# Side-chain substitutions in a minibinder against a cyanobacterial metalloprotease

The target was a metalloprotease from Cyanophyceae, possibly a single domain of the protein: MKRLKKLIVAAATAAVALSPIGAKAQSVEGAIEGVINYMTSLYEVNFNYVLEHQPTYSDCGVVTLAAFCPADNTVYINVEAVKGASDNPVFSLFVAAHETAHAVQWNLGIGGMDSGAVTIGTELQADCLAGDALSWMFSKLASVSGEEYEQMGYLVGLAAAQVGDYDYHDSAHHGTPEQRVSFALRGFAGENFQACLR

The starting design was a 77-residue minibinder: DEVEEFIDEIRRVDPDADKLVRFLVIIYRAVKAGILSPEAGLELLEYLRRQVDNPEVLRVMDRFGEFVREEFADRLR

Predicted complex (target, then binder):
Amino acid sequence: MKRLKKLIVAAATAAVALSPIGAKAQSVEGAIEGVINYMTSLYEVNFNYVLEHQPTYSDCGVVTLAAFCPADNTVYINVEAVKGASDNPVFSLFVAAHETAHAVQWNLGIGGMDSGAVTIGTELQADCLAGDALSWMFSKLASVSGEEYEQMGYLVGLAAAQVGDYDYHDSAHHGTPEQRVSFALRGFAGENFQACLR
Amino acid sequence: DEVEEFIDEIRRVDPDADKLVRFLVIIYRAVKAGILSPEAGLELLEYLRRQVDNPEVLRVMDRFGEFVREEFADRLR
Repeated sequence: MKRLKKLIVAAATAAVALSPIGAKAQSVEGAIEGVINYMTSLYEVNFNYVLEHQPTYSDCGVVTLAAFCPADNTVYINVEAVKGASDNPVFSLFVAAHETAHAVQWNLGIGGMDSGAVTIGTELQADCLAGDALSWMFSKLASVSGEEYEQMGYLVGLAAAQVGDYDYHDSAHHGTPEQRVSFALRGFAGENFQACLR
Repeated sequence: DEVEEFIDEIRRVDPDADKLVRFLVIIYRAVKAGILSPEAGLELLEYLRRQVDNPEVLRVMDRFGEFVREEFADRLR
């Protein structure tokens, strides 16, 4: 688990441009920023993101964990909340990828996001896009064994199940944890992010 | 064990199927851990199957599906 946490953070952090003022320590926040920037580049979309360490006001209300707010076209992540929500080292990255997938959906007009109505289909597509993004990011690691990659895939599935537990009160909008696991792993399969868009 | 046997067989009939092998392991682990039902695991296996064009690999994947069905029969409805 310690080596795996290091590898996961390294993959996502490598996607972030280095600052000449301060070498960014490899951190969960740097990894989250790496996920957001990777997905922005992959889909060629524009949106804002705010990484905070406490609840934050958005034009859509208070964000206590994470959200995409269409009203201000912004992804909000409470870094301390997502770090503390799970012992799963992939969890915070999956949450960031999922909310960023909503930003992608909004800006591309896909998944029903552009209608302002969030459905099960909207959420399951976001899980698929998140799994795909994480698969691509993890594939950039130079020395990952096949067993370590398999464990990362399992941890993506587990993260999807865990996120469903937090938001499962309305299955019409989020799907069951099992549905979310299935779609995240579908995306993680790697060569079918276009299938996520269908 | 039996999962390793399916993996070895796929690698013999298609040495380039390493990515597929890894996803079969991920599906098995997810079902065994309980984060997927056996039914959901079999649905995901079918999704992967539709992307395979080697009939020898497809035959092994079908046997892998039967193995999952039998291994977790007490959880199937």

The site lay mainly on two helical stretches of the target, Gly146 to Ala161 and Glu178 to Ala189. It combined nonpolar surface, including Tyr154, Leu158, Val181, Leu185 and Phe188, with the charged residues Glu150, Glu178 and Arg186. The binder faced it with helix 2, helix 3 and the loop between them. Below, residues numbered up to 77 belong to the binder, and higher numbers to the target.

All structures, and all gains, losses and unchanged outcomes, were estimated by computation rather than measured. Each variant was built from and compared with the working design, meaning the best one up to that point.

## Helix 2 and the adjoining loop

Arg29Glu/Leu36Phe was predicted to impair binding severely. In the starting design, Arg29 formed a hydrogen bond with the target's Gln151, and Leu36 lay against Val181 and Ser182. The variant could not be placed reliably on the target. Glutamate may have been repelled by nearby Glu150, or phenylalanine may have crowded the loop, but the two effects could not be separated.

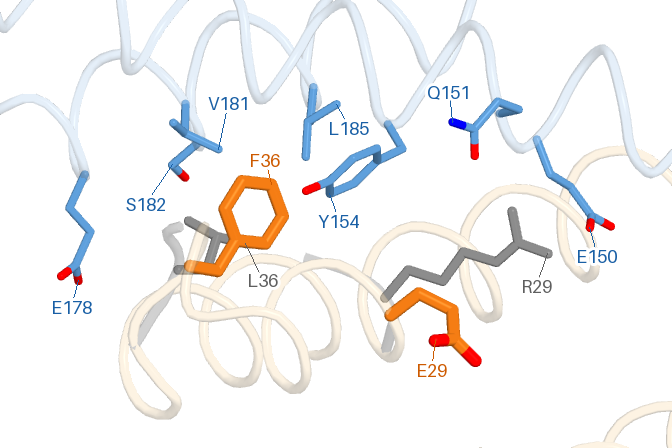
Arg29Glu/Leu36Phe overlaid on the earlier pose near Glu150, Gln151, Val181 and Ser182, with old side chains in gray, new ones in orange and target residues in blue. Each close-up shows one of several predicted models, with close polar atoms joined by dashes; the text counts only contacts that most of the models share.

Ile35Glu/Tyr47Phe was predicted to be strongly deleterious. Ile35 had covered a largely nonpolar patch formed by the target's Tyr154, Gly157, Leu158 and Val181, while Tyr47 rested against Arg186. No dependable binding mode emerged. Burying a carboxylate in that patch would probably be costly, although loss of the tyrosine hydroxyl may also have contributed.

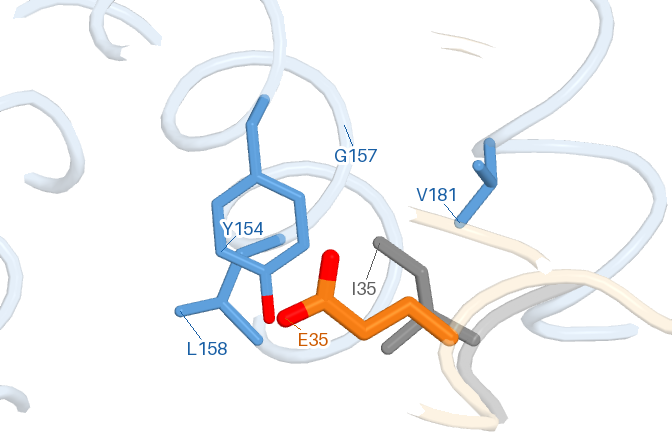
Ile35Glu overlaid on the earlier pose, with target residues Tyr154, Gly157, Leu158 and Val181.

With Ile35Val alone, the design was predicted to bind far worse. Valine kept the branched, nonpolar character of isoleucine and was only one carbon smaller, yet the position of the binder became uncertain. This suggested that the patch between the target's Tyr154 and Val181 required a close fit as well as hydrophobicity. The starting design remained the working design.

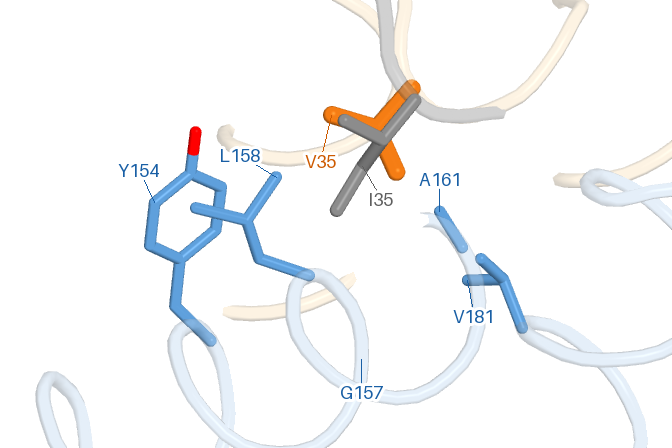
Ile35Val beside target residues Tyr154, Gly157, Leu158, Ala161 and Val181.

## Helices 1 and 3

Glu2Arg/Val3Phe was predicted to destabilize the complex greatly. Neither original residue, both in helix 1, had a persistent contact with the target, and the variant gave no reliable bound arrangement. Direct contacts did not explain this result; an effect on the binder's own fold was possible.

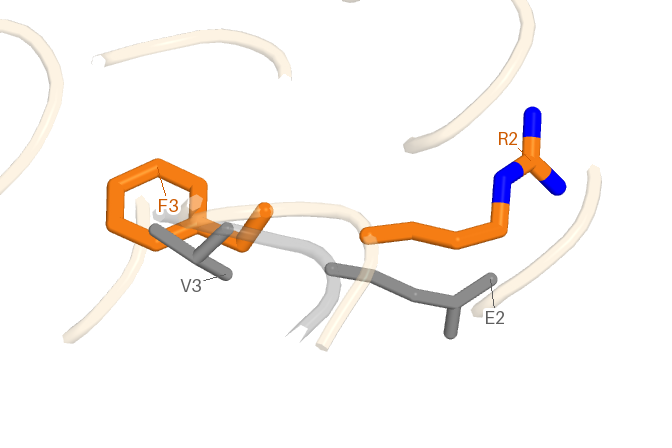
Glu2Arg/Val3Phe, with no target residue near enough to be drawn.

Glu43Asp/Tyr47Trp was predicted to improve binding. Position 43 made no sustained target contact with either side chain. At position 47, tryptophan retained the contact with the target's Arg186 and also reached Ala189. Its larger ring plausibly covered more of this helix face, and aromatic rings generally pair well with arginine, but the gain could be assigned only to the two substitutions together. Both entered the working design.

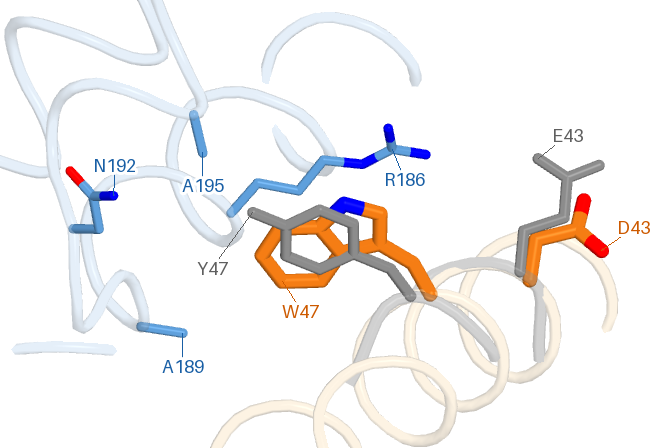
Glu43Asp/Tyr47Trp with target residues Arg186, Ala189, Asn192 and Ala195.

## The surface around Ala189

For Phe23Asp/Trp47Tyr, the predicted effect was a large loss of binding. Phe23 had contacted the target's Leu185 and Ala189, and Trp47 had contacted Arg186 and Ala189. The variant had no well-defined position on the target. Tyrosine at 47 had been compatible with a defined complex in the starting design, so suspicion fell mainly on the charged aspartate facing nonpolar surface, though it was not tested alone.

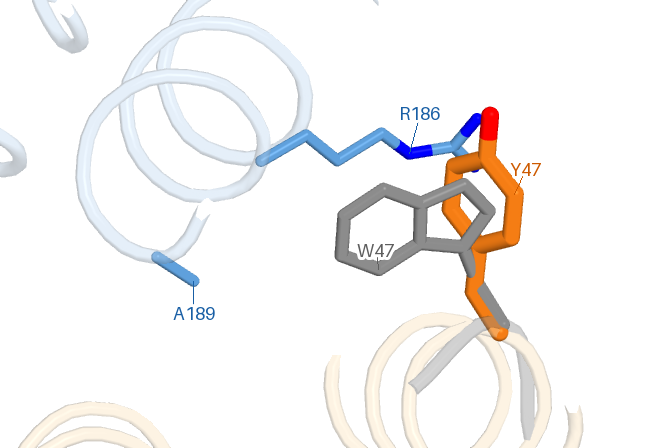
Trp47Tyr overlaid on the earlier pose, with target residues Arg186 and Ala189.

Lys19Ser/Phe23Tyr was predicted to be highly deleterious. Lys19 had only grazed the target's Ala189, Gly190 and Glu191, and serine made no lasting contact. Tyr23 formed a hydrogen bond to the backbone of Phe188 and lay against Phe188 and Ala189, but left Leu185. The new bond may not have repaid the cost of burying a hydroxyl, or the lysine may have mattered more than its light contacts implied.

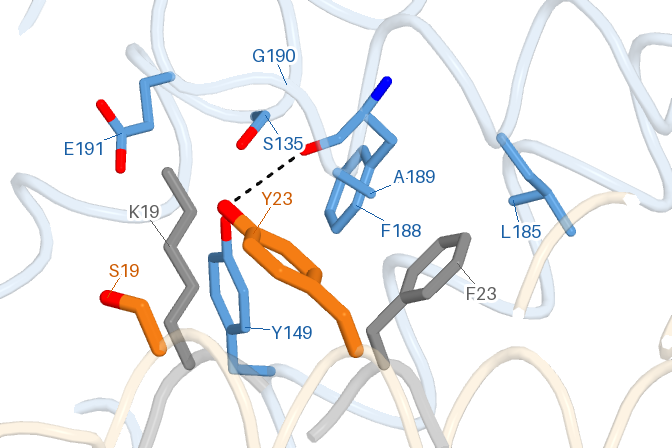
Lys19Ser/Phe23Tyr with target residues including Leu185, Phe188, Ala189, Gly190 and Glu191.

## The helix 2 contact face

Arg22Asn/Ala30Asn was predicted to bind much worse than the working design. Arg22 had extended along the target's Gly146, Tyr149 and Glu150, forming a salt bridge with Glu150; asparagine kept only a packing contact with Glu150. Ala30 had lightly touched Tyr154 and Leu185, and Asn30 brought a polar amide to this mostly nonpolar area without making firm contact. The binder also lost a salt bridge from Arg29 to Glu150 and the contact between Ile35 and Gly157. Either asparagine could have been responsible, and asparagine is also generally unfavorable within helices.

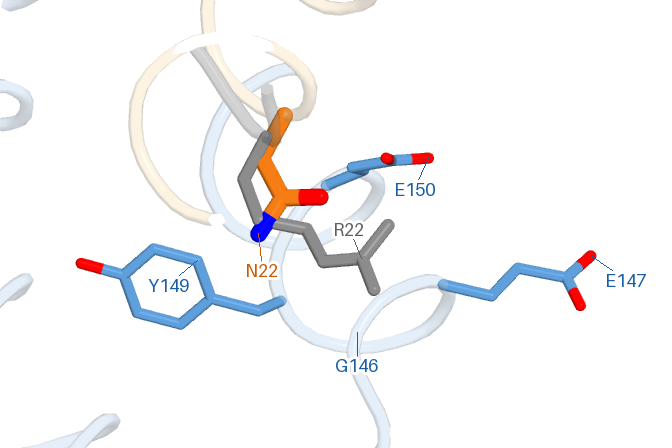
Arg22Asn with target residues Gly146, Glu147, Tyr149 and Glu150.

Ile26Gly was predicted to destabilize the complex severely. Ile26 sat centrally, bridging both target helices through Glu150, Gly153, Leu185 and Phe188. Without its side chain, no trustworthy complex was obtained. Glycine probably left a cavity in the interface and may also have loosened helix 2.

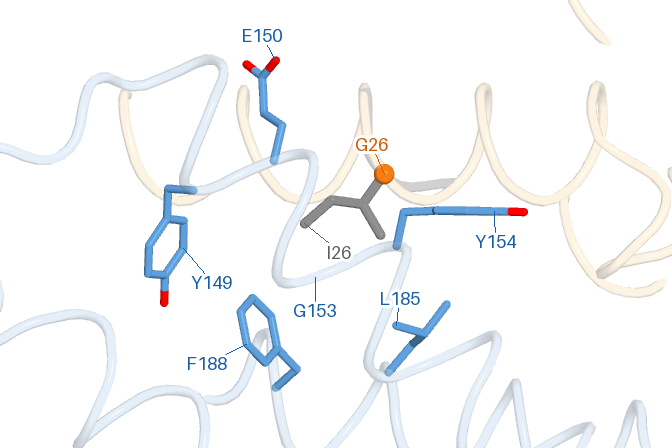
Ile26Gly overlaid on the earlier pose, with target residues including Glu150, Gly153, Leu185 and Phe188.

Ala30Val/Arg77Gln was predicted to be beneficial. Val30 packed against the target's Tyr154 and Leu185, which alanine had only brushed. Arg29 gained contact with Tyr154 but lost its salt bridge with Glu150, and Ile35 lost contact with Gly157. The terminal residue 77 had no regular target contact before or after. Filling a small nonpolar gap at position 30 was the likeliest explanation, although it was not isolated. The pair was carried forward.

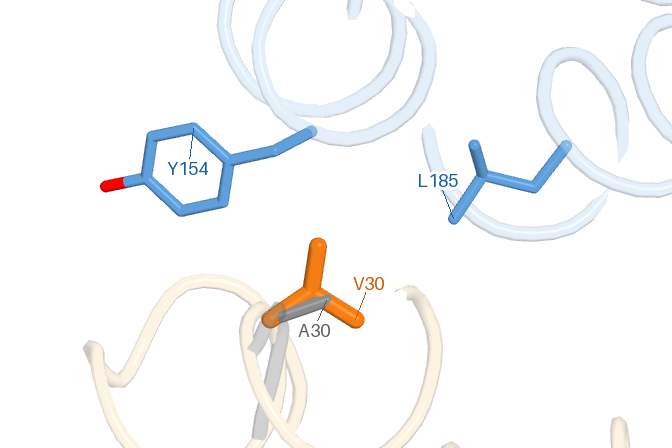
Ala30Val beside target residues Tyr154 and Leu185.

Phe23Met was predicted to stabilize the complex. Phenylalanine had rested on the target's Leu185 and Ala189, whereas methionine settled against Phe188 and Ala189. Nearby, Lys19 gave up a salt bridge with Glu191 and gained a hydrogen bond to the Phe188 backbone and contact with Ala189. A flexible, nonpolar side chain appeared to suit this spot, consistent with the poor predictions for variants carrying aspartate or tyrosine there. Met23 became part of the working design.

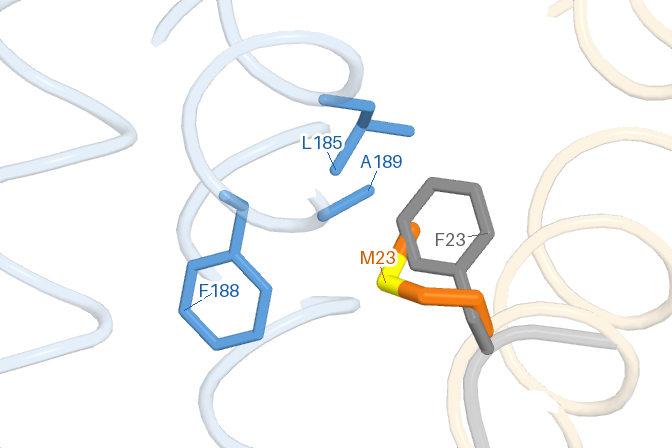
Phe23Met with target residues Leu185, Phe188 and Ala189.

## The margins of the site

Ala33His/Leu36Ala was predicted to impair binding greatly. His33 kept the contact that alanine made with the target's Tyr154 and added a hydrogen bond to it. Ala36, however, scarcely reached Glu178 and Val181, against which leucine had packed. The backbone hydrogen bond from Ser37 to Glu178 disappeared, as did the contact between Met23 and Phe188. Weaker anchoring of the loop may have outweighed the new bond, though the histidine could itself have shifted the binder.

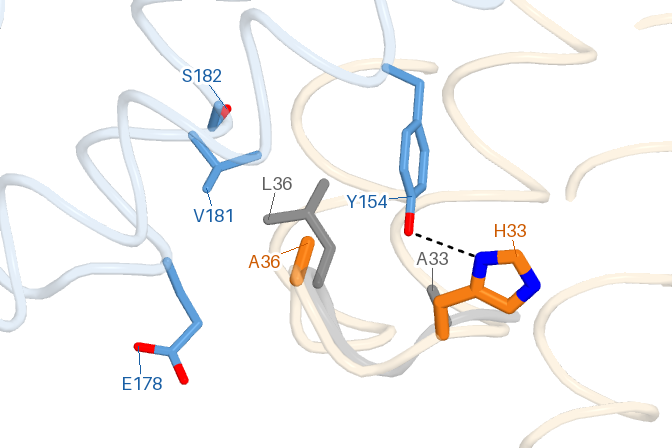
Ala33His/Leu36Ala with target residues Tyr154, Glu178, Val181 and Ser182.

Arg22Glu was predicted to be essentially neutral. Glutamate lost the salt bridge with the target's Glu150 and the contact with Gly146, but still lay along Tyr149 and Glu150. Met23 gained contact with Leu185, while Lys19 lost a hydrogen bond to the Gly190 backbone and Leu44 lost contact with Arg186. Tolerance of a charge reversal suggested that the salt bridge contributed little, so its loss was unlikely to explain the earlier Arg22Asn/Ala30Asn result. The working design kept arginine.

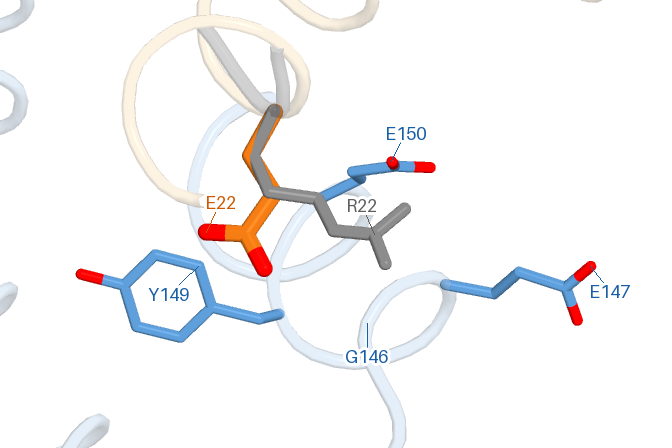
Arg22Glu with target residues Gly146, Glu147, Tyr149 and Glu150.

## Packing between the target helices

Ile26Tyr was predicted to be strongly deleterious. The contacts of isoleucine with the target's Glu150, Gly153, Leu185 and Phe188 gave way to an uncertain binding mode. Tyrosine was probably too bulky for the space above Gly153. Together with the glycine variant, this pointed to a position suited to a medium-sized nonpolar side chain.

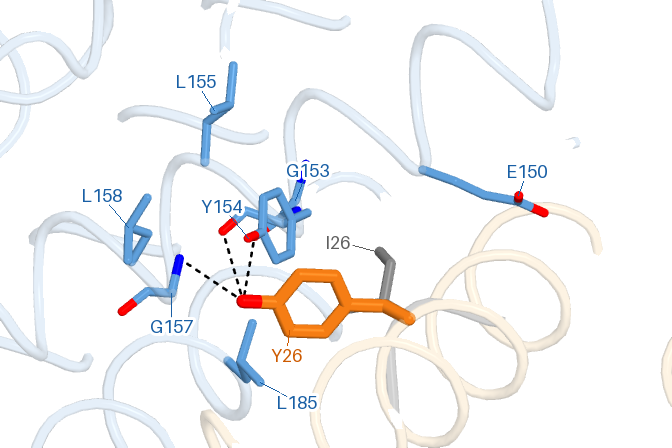
Ile26Tyr with target residues including Glu150, Gly153, Tyr154 and Leu185.

Ile35Trp was predicted to bind worse, though the loss was smaller than valine had caused in the starting design. Tryptophan kept the contacts with the target's Tyr154 and Leu158 and added Gly157, but lost Val181; Leu36 gained contact with Ser182. The ring remained on one target helix, whereas isoleucine spanned both, which again suggested that shape mattered here.

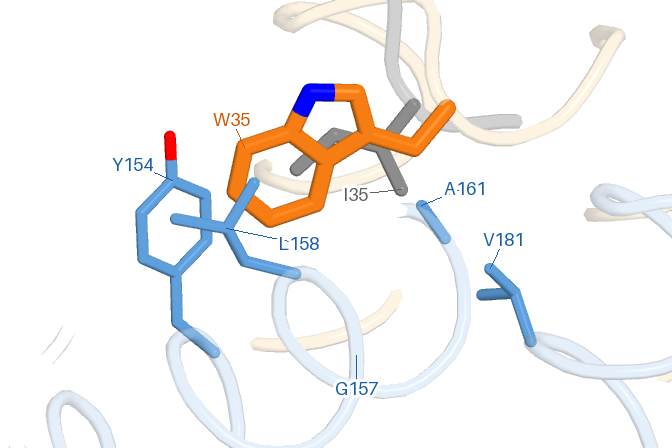
Ile35Trp with target residues Tyr154, Gly157, Leu158, Ala161 and Val181.

## Helix 3 with helix 2 and the loop

Arg22Asn/Leu48Tyr was predicted to destabilize the complex substantially. Asn22 contacted the target's Tyr149 and Glu150 but lost Gly146 and the salt bridge. Tyr48 pressed against Ala189, which leucine had only skimmed, and Lys19 lost its hydrogen bond to the Phe188 backbone. Because glutamate at 22 was tolerated with similar contacts, the missing salt bridge was an inadequate explanation. Crowding by tyrosine and the low helix propensity of asparagine were both possible causes.

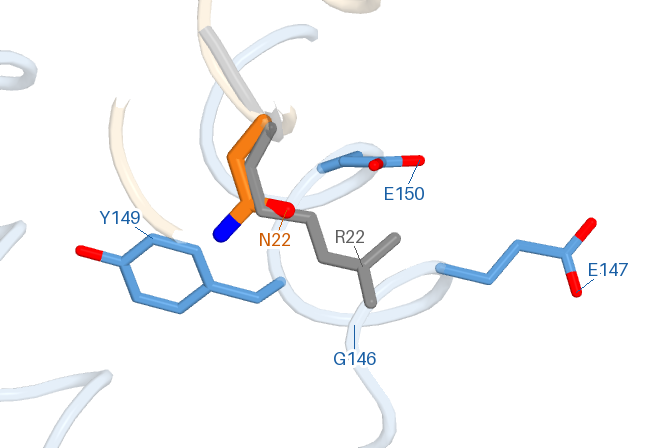
Arg22Asn beside target residues Gly146, Glu147, Tyr149 and Glu150.

Ile35Glu/Leu48Asn was predicted to impair binding severely. Of the contacts that isoleucine made with the target's Tyr154, Leu158 and Val181, glutamate retained only Leu158. Position 48 stayed in marginal contact with Ala189. The poor match of a carboxylate to the nonpolar patch was the more evident cause, although asparagine might also have weakened helix 3. The working design was unchanged.

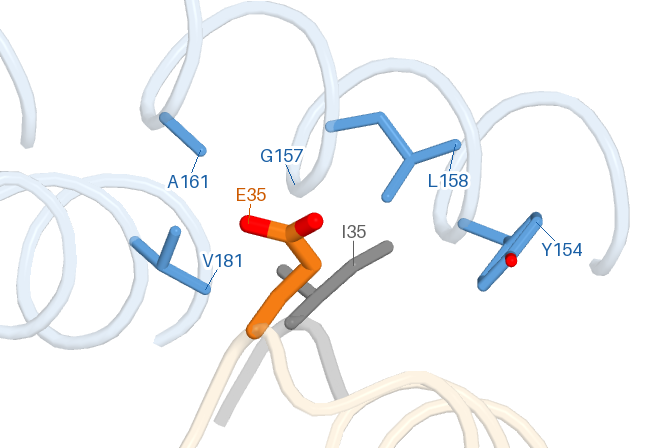
Ile35Glu with target residues Tyr154, Gly157, Leu158, Ala161 and Val181.

## The resulting design and the preferences of the site

The best design carried Phe23Met/Ala30Val/Glu43Asp/Tyr47Trp/Arg77Gln. It was predicted to bind far better than the starting design, and its interface was modelled with confidence.

Its sequence was: DEVEEFIDEIRRVDPDADKLVRMLVIIYRVVKAGILSPEAGLDLLEWLRRQVDNPEVLRVMDRFGEFVREEFADRLQ

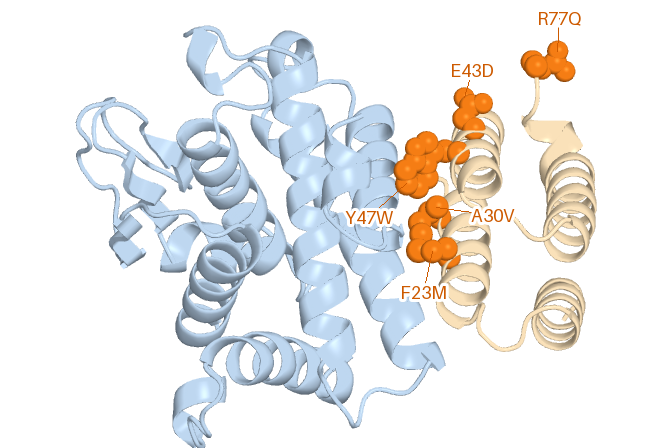
The complete final complex, with the target in pale blue, the binder in pale orange and the side chains that differ from the start as orange spheres.

The predictions favored a closely fitted nonpolar core spanning the two target helices. Isoleucine was preferred at binder position 26, over Gly153, Leu185 and Phe188, and at 35, over Tyr154, Leu158 and Val181. Smaller and larger replacements both fared worse at each. Flexible methionine was favored at 23, against Phe188 and Ala189. Valine at 30, against Tyr154 and Leu185, and tryptophan at 47, against Arg186 and finally Ala195, each belonged to a beneficial pair. Leucine at 36 appeared worth keeping beside Glu178 and Val181, although it was changed only in combination.

Around this core, the modelled interface retained hydrogen bonds from Lys19 to the Phe188 and Gly190 backbone, from Arg29 to Gln151 and from Ser37 to Glu178. Position 22 accepted a long side chain of either charge, while both variants with asparagine there fared badly. Overall, the predictions argued against charged or polar groups at positions 23, 30 and 35, against cavities or extra bulk at 26 and 35, and against giving up nonpolar packing for an added hydrogen bond.